Editing a minibinder against a Bacillaceae stress protein

The target is a stress protein from Bacillaceae.

Target sequence: MFIVGALCLSIASLTACRSNNTKTPTESKQEKKETKVTVDSIMIEFKNVGLQVENQTNLPQKKFGNLRKEGKRIVVPTLGEDKGGRLFEITKKEDLEKVNKYYDKLGNSAPMFFSHTHAKGNFLLQMNGDMKDEEFAKYKDVMDKFIK

Starting binder: ESDVEKEFEELLEKFLDKIDKFFDDKQKESFLEALNEAVFGDATTPEERLKRLKNFITDIEEDNPDIFKKKN

Computed backbone of the complex, before any changes:
């Protein structure tokens, strides 16, 4: 039954090179996206796998602007009104650790302030603690696969 | 003494009054420690401290709309 599916997967990766005709299949030749990971391209990848990242807005300068290259807030409606998270791009490792530590320390001070956090490469995702662990794991998986 | 420092103190006092009822004494100590690191940490100017305090308050209020929209 499904051993065959695994073998087809290997062959499918070959055909995924678009041996087919559909020329503009999925803009398979969008090299810019393949060579550069950004806050925006991560958000697109979240949406591509069906995860919510609504109302993306640039973070204001007071939200760690002196430490980060970029940052956006998102809303995840299934958590409730106006609940969601923030995705940061931070190029210095020590600065990324500062921001990560800020959310961890806040979350340890009172349970209602808990945040899920995940760092990969130059990116840090912070998500409202009301998100279930298994749902947050989906966001982590996208980051782990998409960010080098 | 300055306008910035006065705004800081008023904002901090108002915020702590708003959330005090959600903490017991142990949690309050832990929370004040987190606030102190977030706001004062390595900040050396009153303007930076005010900015950090506003950021800290905004984070908490944005992430807890159920609490800050309803009175407990």
């Amino acid at each position: 039954m499904f051993i065959v599916g695994a073998l087809c997967l290997s062959i499918a990766s070959l055909t995924a090179c678009r041996s087919n005709n559909t020329k503009t299949p999925t803009e398979s030749k969008q090299e810019k996206k393949e060579t550069k990971v950004t806050v925006d391209s991560i958000m697109i990848e979240f949406k591509n796998v069906g995860l919510q990242v609504e109302n993306q807005t640039n973070l204001p300068q007071k939200k760690f602007g002196n430490l980060r290259k970029e940052g956006k807030r998102i809303v995840v409606p299934t958590l409730g009104e106006d609940k969601g998270g923030r995705l940061f791009e931070i190029t210095k490792k020590e600065d990324l650790e500062k921001v990560n530590k800020y959310y961890d320390k806040l979350g340890n001070s009172a349970p209602m302030f808990f945040s899920h956090t995940h760092a990969k490469g130059n990116f840090l995702l912070q998500m409202n603690g009301d998100m279930k662990d298994e749902e947050f794991a989906k966001y982590k998986d996208v980051m782990d696969k998409f960010i080098k | 003494e300055s306008d910035v420092e006065k705004e800081f103190e008023e904002l901090l006092e108002k915020f702590l009054d708003k959330i005090d009822k959600f903490f017991d004494d142990k949690q309050k100590e832990s929370f004040l420690e987190a606030l102190n690191e977030a706001v004062f940490g390595d900040a050396t100017t009153p303007e930076e401290r005010l900015k950090r305090l506003k950021n800290f308050i905004t984070d908490i209020e944005e992430d807890n709309p159920d609490i800050f929209k309803k009175k407990n």

All structures and binding changes described here are computed predictions, not laboratory measurements.

1. What happens when the binder takes Ala34→Gln and Pro65→Tyr? Ala34, in its second helix, touches target Lys105, and the loop residue Pro65 rests on target Lys83. Result: Predicted binding is much weaker, and the binder has no reliable placement. Both side chains grow, so crowding is plausible, but either edit could be responsible.

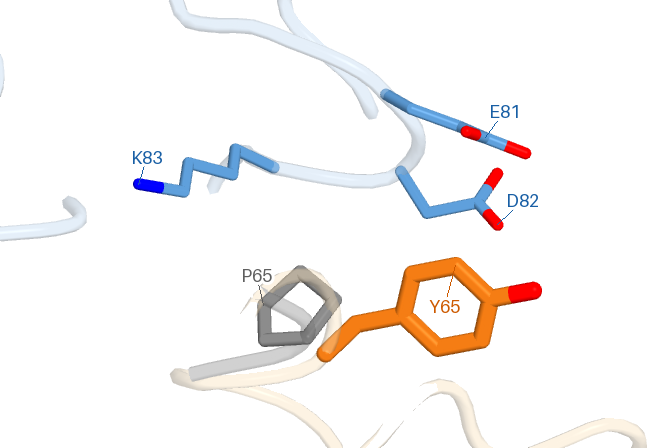
Pro65→Tyr near target Glu81, Asp82 and Lys83, with the old side chain gray, the new one orange and the target's residues blue. Dashes in these pictures mark polar contacts in a single prediction; the text counts only contacts that most of the models share.

2. How do Asp59→Asn and Asp66→Thr fare? Asp59, in the binder's third helix, forms salt bridges with target Lys63 and Arg86 and a hydrogen bond with target Tyr102. Asp66, in a loop, pairs with target Lys83. Result: The modelled interaction gets much weaker, leaving the new contacts uncertain. Removing two negative charges that face positive partners is the likely cause.

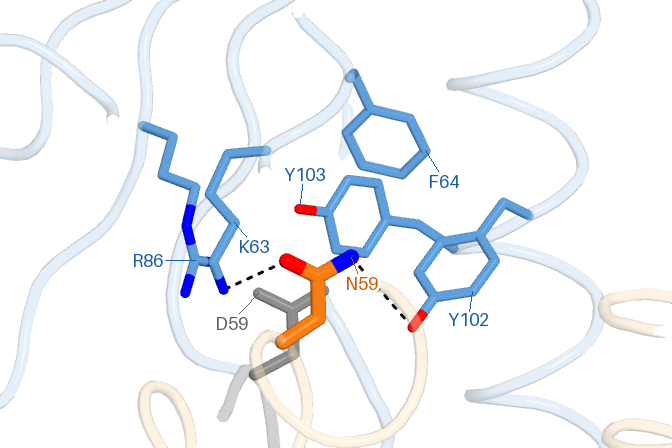
Asp59→Asn beside target Lys63, Arg86 and Tyr102.

3. What does Phe31→Ile do? This second-helix ring lies against target Leu106 and Phe113. Result: The variant is expected to be a weaker binder, and no clear arrangement emerges. Isoleucine is still hydrophobic, so the site probably depends on phenylalanine's reach and flat shape.

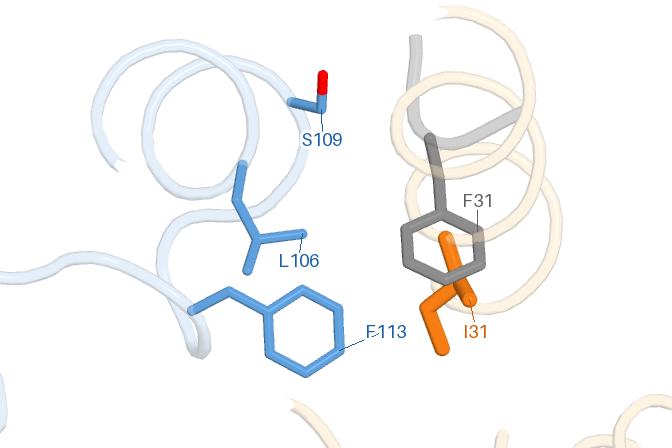
Phe31→Ile with target Leu106, Ser109 and Phe113.

4. What follows from Glu62→Leu with Asn64→Lys? Glu62, in the third helix, pairs with target Arg73 and Arg86, while the loop residue Asn64 only grazes target Met112 and Phe113. Result: The design is predicted to bind much more weakly, with no settled position. The edits remove an acid and add a base near target arginines, which may make the charge balance unfavorable.

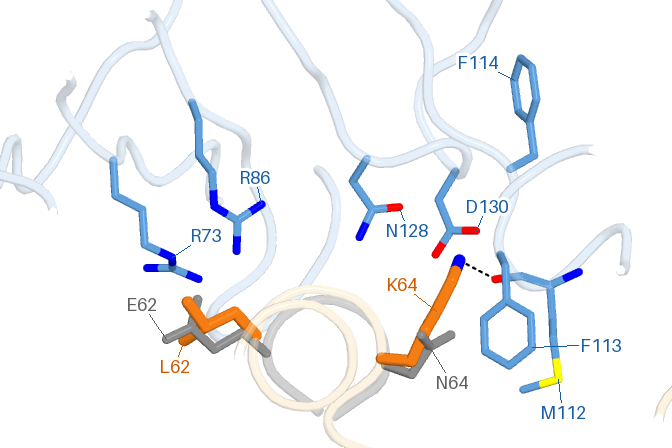
Glu62→Leu and Asn64→Lys near target Arg73, Arg86, Met112 and Phe113.

5. Where do Phe31→Met and Glu37→Gly lead? Phe31 contacts target Leu106 and Phe113, and Glu37, further along the same helix, forms a salt bridge with target Lys105. Result: Predicted binding is weaker, and the geometry is unresolved. Flexible methionine may be a poor substitute for the ring, and glycine tends to destabilize helices; this step cannot separate the two.

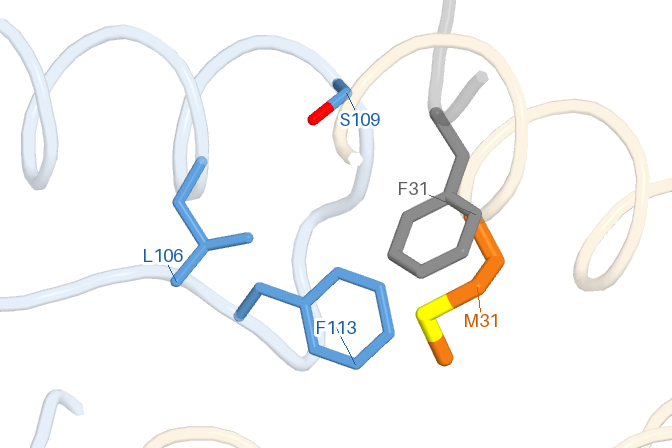
Phe31→Met facing target Leu106, Ser109 and Phe113.

6. What about Asp59→Tyr with Ile60→Val? Asp59 pairs with target Lys63 and Arg86, and its neighbor Ile60 sits against target Leu106 and Phe113. Result: The modelled interaction gets much weaker, and the binder cannot be placed with confidence. A bulky neutral ring cannot make salt bridges, and shorter valine may leave a gap, so both edits could contribute.

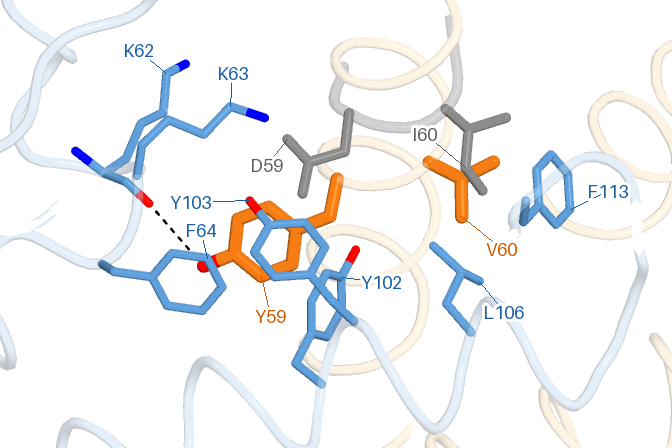
Asp59→Tyr and Ile60→Val with target Lys63, Tyr102, Leu106 and Phe113.

7. How does the binder respond to Asp59→Gln and Asp63→Asn? Both third-helix aspartates pair with target Arg86, and Asp63 also makes a backbone hydrogen bond with target Asn128. Result: This is expected to be a much weaker binder, with no dependable contacts to inspect. Amides can still hydrogen-bond, which suggests that the missing ingredient is charge at one or both positions.

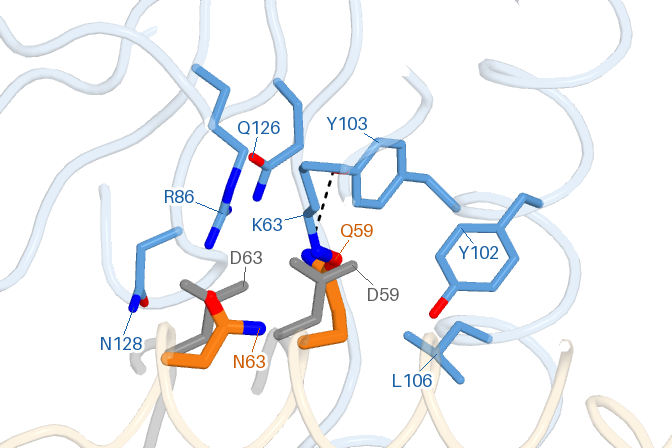
Asp59→Gln and Asp63→Asn near target Lys63, Arg86 and Asn128.

8. What does Pro65→Asn do on its own? The loop proline leans on target Lys83. Result: Predicted binding is about the same, and the parent sequence, the best design so far, is kept. Asn65 hydrogen-bonds to the backbone of target Glu81. Meanwhile binder Phe31 loses contact with target Leu106, and binder Glu62 and Lys69 lose their salt bridges to target Arg73 and Glu81, respectively. The gain and losses may roughly cancel.

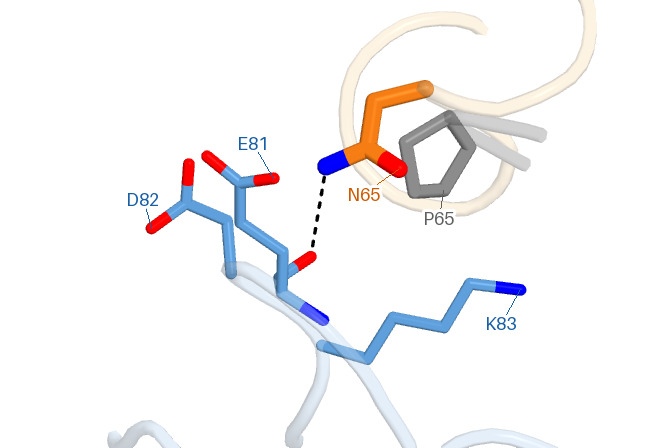
Pro65→Asn beside target Glu81, Asp82 and Lys83.

9. What comes of Ala34→Trp? The alanine's methyl group touches target Lys105. Result: The variant is predicted to bind more weakly, and its position is uncertain. Tryptophan probably needs more room than exists between the binder's second helix and the target helix opposite.

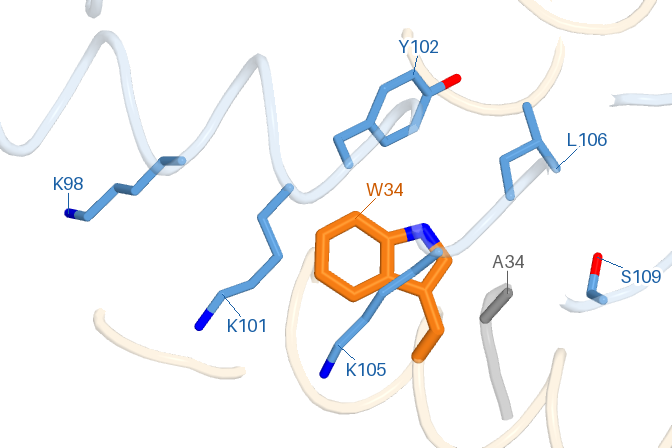
Ala34→Trp near target Tyr102, Lys105 and Leu106.

10. How do Glu62→Trp and Lys69→Gly play out? Glu62 pairs with target Arg73 and Arg86, and the loop residue Lys69 with target Glu81. Result: The modelled interaction gets weaker, without a trustworthy structure. Lost charge pairing, added bulk or a looser loop could each explain it.

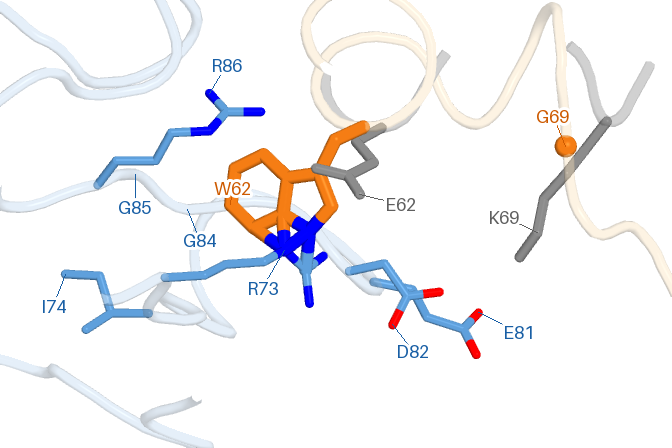
Glu62→Trp and Lys69→Gly with target Arg73, Glu81 and Arg86.

11. What happens with Pro65→Glu? The proline contacts target Lys83, in a loop that also holds Glu81 and Asp82. Result: Predicted binding is much weaker, and no definite placement is found. Since neutral asparagine is tolerated here, losing proline seems an insufficient explanation. The new negative charge may be repelled by the target loop's acids.

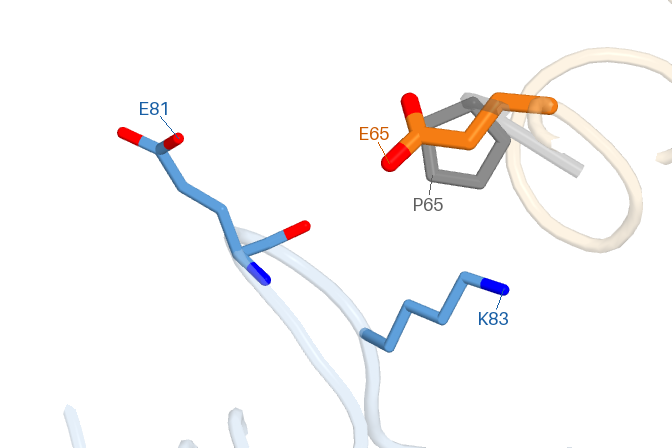
Pro65→Glu near target Glu81 and Lys83.

12. What is the effect of Phe31→Tyr with Asp63→Thr? Phe31 meets target Leu106 and Phe113, while Asp63 engages target Arg86 and Asn128. Result: The design is expected to be a much weaker binder, and its contacts cannot be read reliably. One edit brings a hydroxyl to a hydrophobic patch and the other removes a charge; either might be costly.

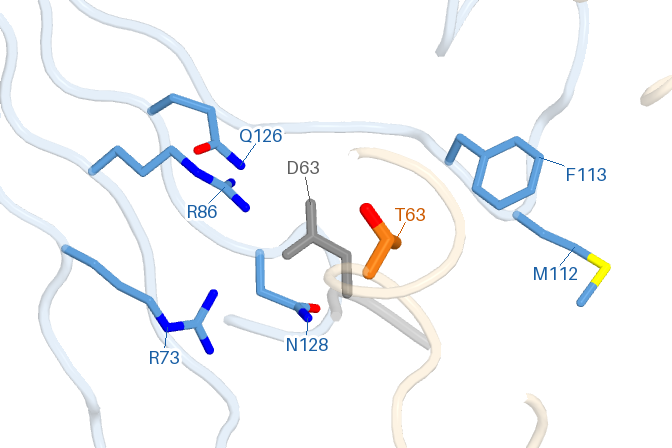
Asp63→Thr near target Arg73, Arg86 and Asn128.

13. What do Glu37→Phe and Asn55→Val bring? Glu37 pairs with target Lys105. Asn55, in the third helix, touches target Lys62 and hydrogen-bonds with target Lys63. Result: The modelled interaction gets much stronger, and this becomes the parent sequence. Phe37 nestles among target Phe64, Leu67, Lys98 and Tyr102, while Val55 lies against target Pro60, Lys62 and Lys63. Binder Ala34 now reaches target Tyr102 and Leu106, and binder Ala38 reaches target Phe64. Burying more nonpolar surface apparently outweighs the lost polar contacts, including salt bridges from binder Glu62 and Lys69, though the credit belongs to the pair of edits.

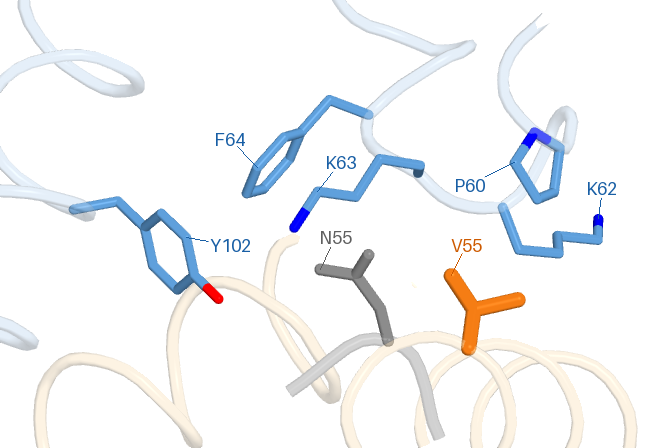
Asn55→Val with target Pro60, Lys62 and Lys63.

14. How does the new parent sequence take Gln27→Asn and Phe31→Val? Both second-helix residues touch target Ser109, and Phe31 also contacts target Leu106 and Phe113. Result: Predicted binding is much weaker, with the placement in doubt. Both side chains shorten, probably loosening the fit. This agrees with the other Phe31 variants but does not isolate that edit.

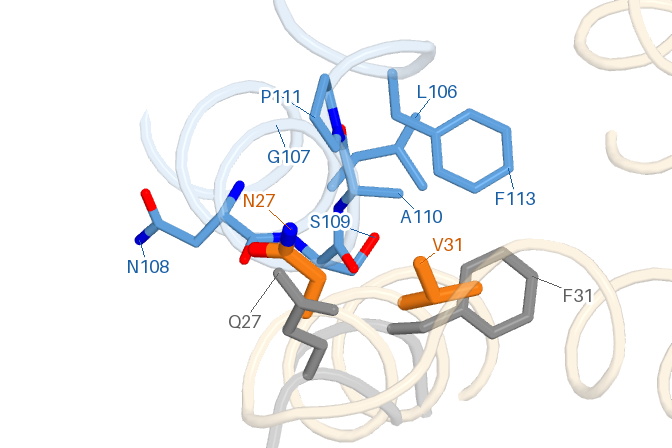
Gln27→Asn and Phe31→Val, laid onto the parent sequence's pose, near target Leu106, Ser109 and Phe113.

15. What does Asp63→Thr do alone? In this parent sequence, Asp63 pairs with both target Arg73 and Arg86 and keeps its backbone hydrogen bond with target Asn128. Result: The variant is predicted to bind much more weakly, and no convincing complex forms. This edit is enough for a large loss, most likely because short, neutral threonine cannot pair with the arginines.

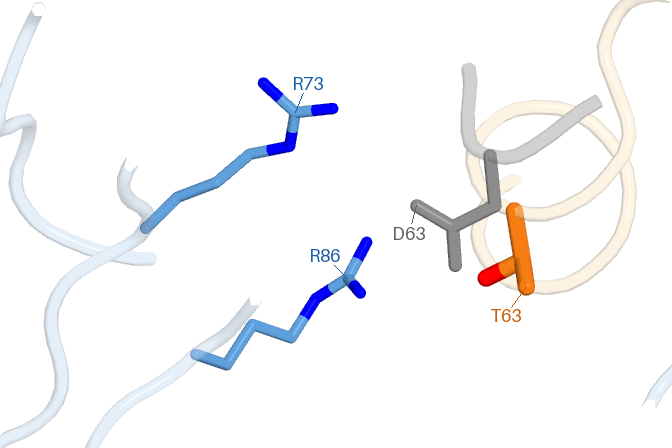
Asp63→Thr facing target Arg73 and Arg86.

16. What about Phe22→Trp? This ring in the binder's first helix rests on target Met112. Result: The modelled interaction is essentially unchanged, and the edit is not carried forward. Trp22 also rests on that methionine, so the larger ring seems to fit without finding another partner.

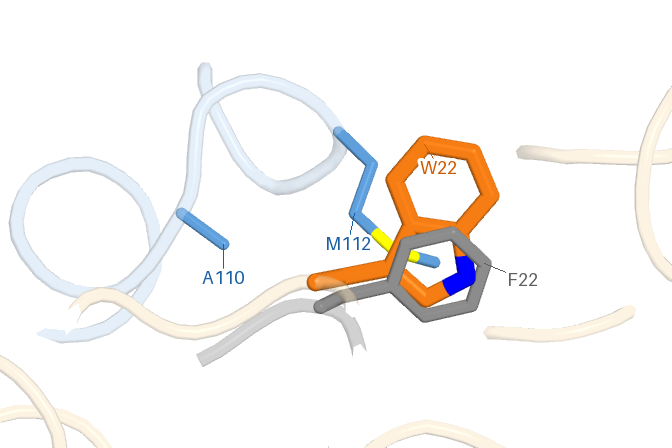
Phe22→Trp beside target Ala110 and Met112.

17. What follows from Phe23→Gln? This loop phenylalanine lies against target Ser109, Ala110 and Phe113. Result: Predicted binding is stronger, and the edit joins the parent sequence. Gln23 hydrogen-bonds to the backbone of target Ser109. Binder Ile60 gains contact with target Leu106, binder Asn64 meets target Phe113, and binder Phe68 shifts from target Met112 to Phe113. Glutamine may satisfy an exposed backbone group while letting other residues settle closer.

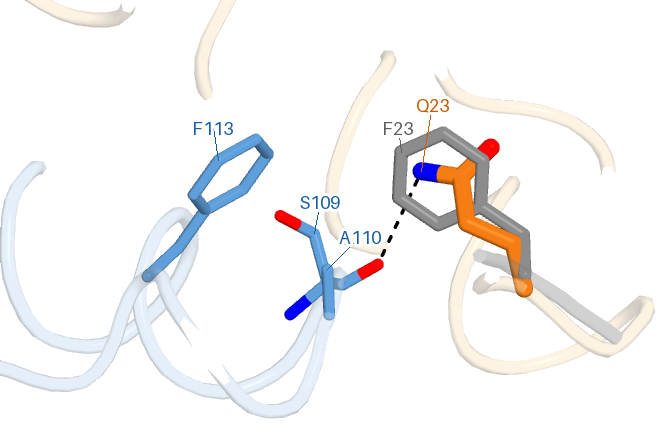
Phe23→Gln with target Ser109, Ala110 and Phe113.

18. How does Arg52→Asn fare? This third-helix arginine lies against target Lys62. Result: The design is expected to be a much weaker binder. Asn52 hardly reaches the lysine, binder Glu48 loses its salt bridge to it, and binder Ala38 loses contact with target Phe64. Despite the like charges, arginine's long side chain may help hold this target loop in place.

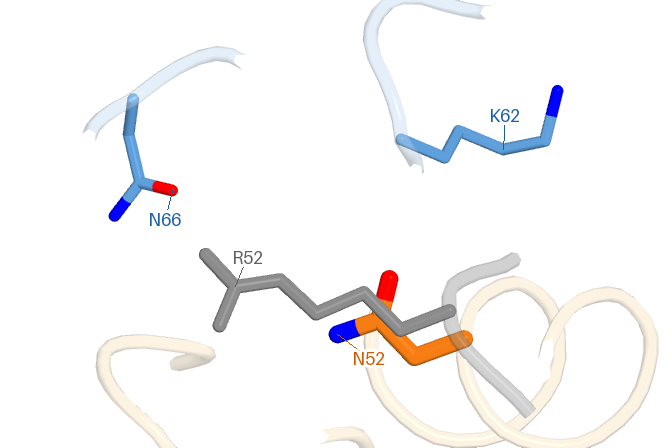
Arg52→Asn near target Lys62 and Asn66.

19. What happens with Ser30→Ile and Ala34→Val? In the second helix, Ser30 touches target Asn108 and Ser109, and Ala34 touches target Tyr102, Lys105 and Leu106. Result: The modelled interaction gets weaker. Ile30 adds contact with target Lys105, Val34 keeps alanine's partners, and binder Glu62 pairs with target Arg73. However, binder Glu33, Phe37 and Ala38 lose contact with target Lys105, Val99 and Phe64, respectively. One or both branched side chains may prop the helix away from the target.

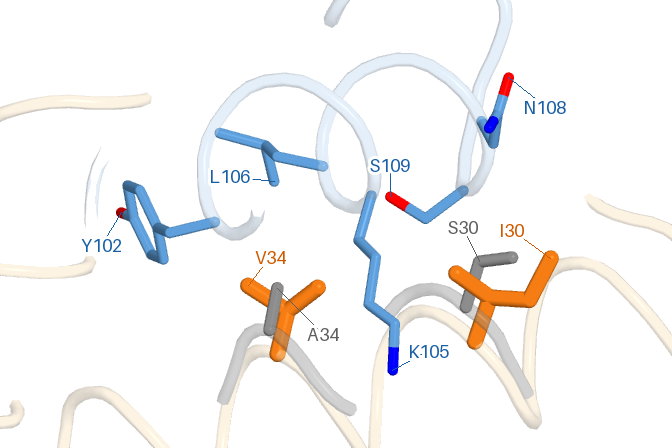
Ser30→Ile and Ala34→Val with target Tyr102, Lys105, Leu106, Asn108 and Ser109.

The best design carries Phe23→Gln, Glu37→Phe and Asn55→Val. It is predicted to bind much more tightly than the starting binder, and its interface is modelled with confidence.

Final binder: ESDVEKEFEELLEKFLDKIDKFQDDKQKESFLEALNFAVFGDATTPEERLKRLKVFITDIEEDNPDIFKKKN

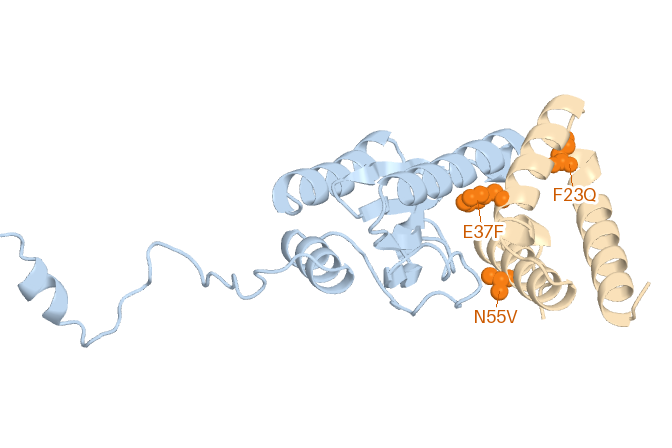
The whole final complex, with the target pale blue, the binder pale orange and the side chains that differ from the start as orange spheres.

What does this target want from a binder? The predictions favor hydrophobic packing next to well-placed acids. Binder Phe31 and Ile60 cover target Leu106 and Phe113. Phe37, beside target Phe64, Leu67, Val99 and Tyr102, and Val55, beside target Pro60, Lys62 and Lys63, are favored together. Binder Asp63 should stay acidic for target Arg73 and Arg86, and probably Asp59 for target Lys63 and Arg86, although Asp59 is never edited alone. The models also prefer small alanine at binder position 34, glutamine at 23 to reach the target backbone, and long arginine at 52.

The predictions argue against replacing the binder's Phe31 ring, enlarging position 34, neutralizing the third-helix aspartates, shortening Arg52 or putting an acid at 65. Tryptophan at 22 and asparagine at 65 are tolerated, but bring no expected gain.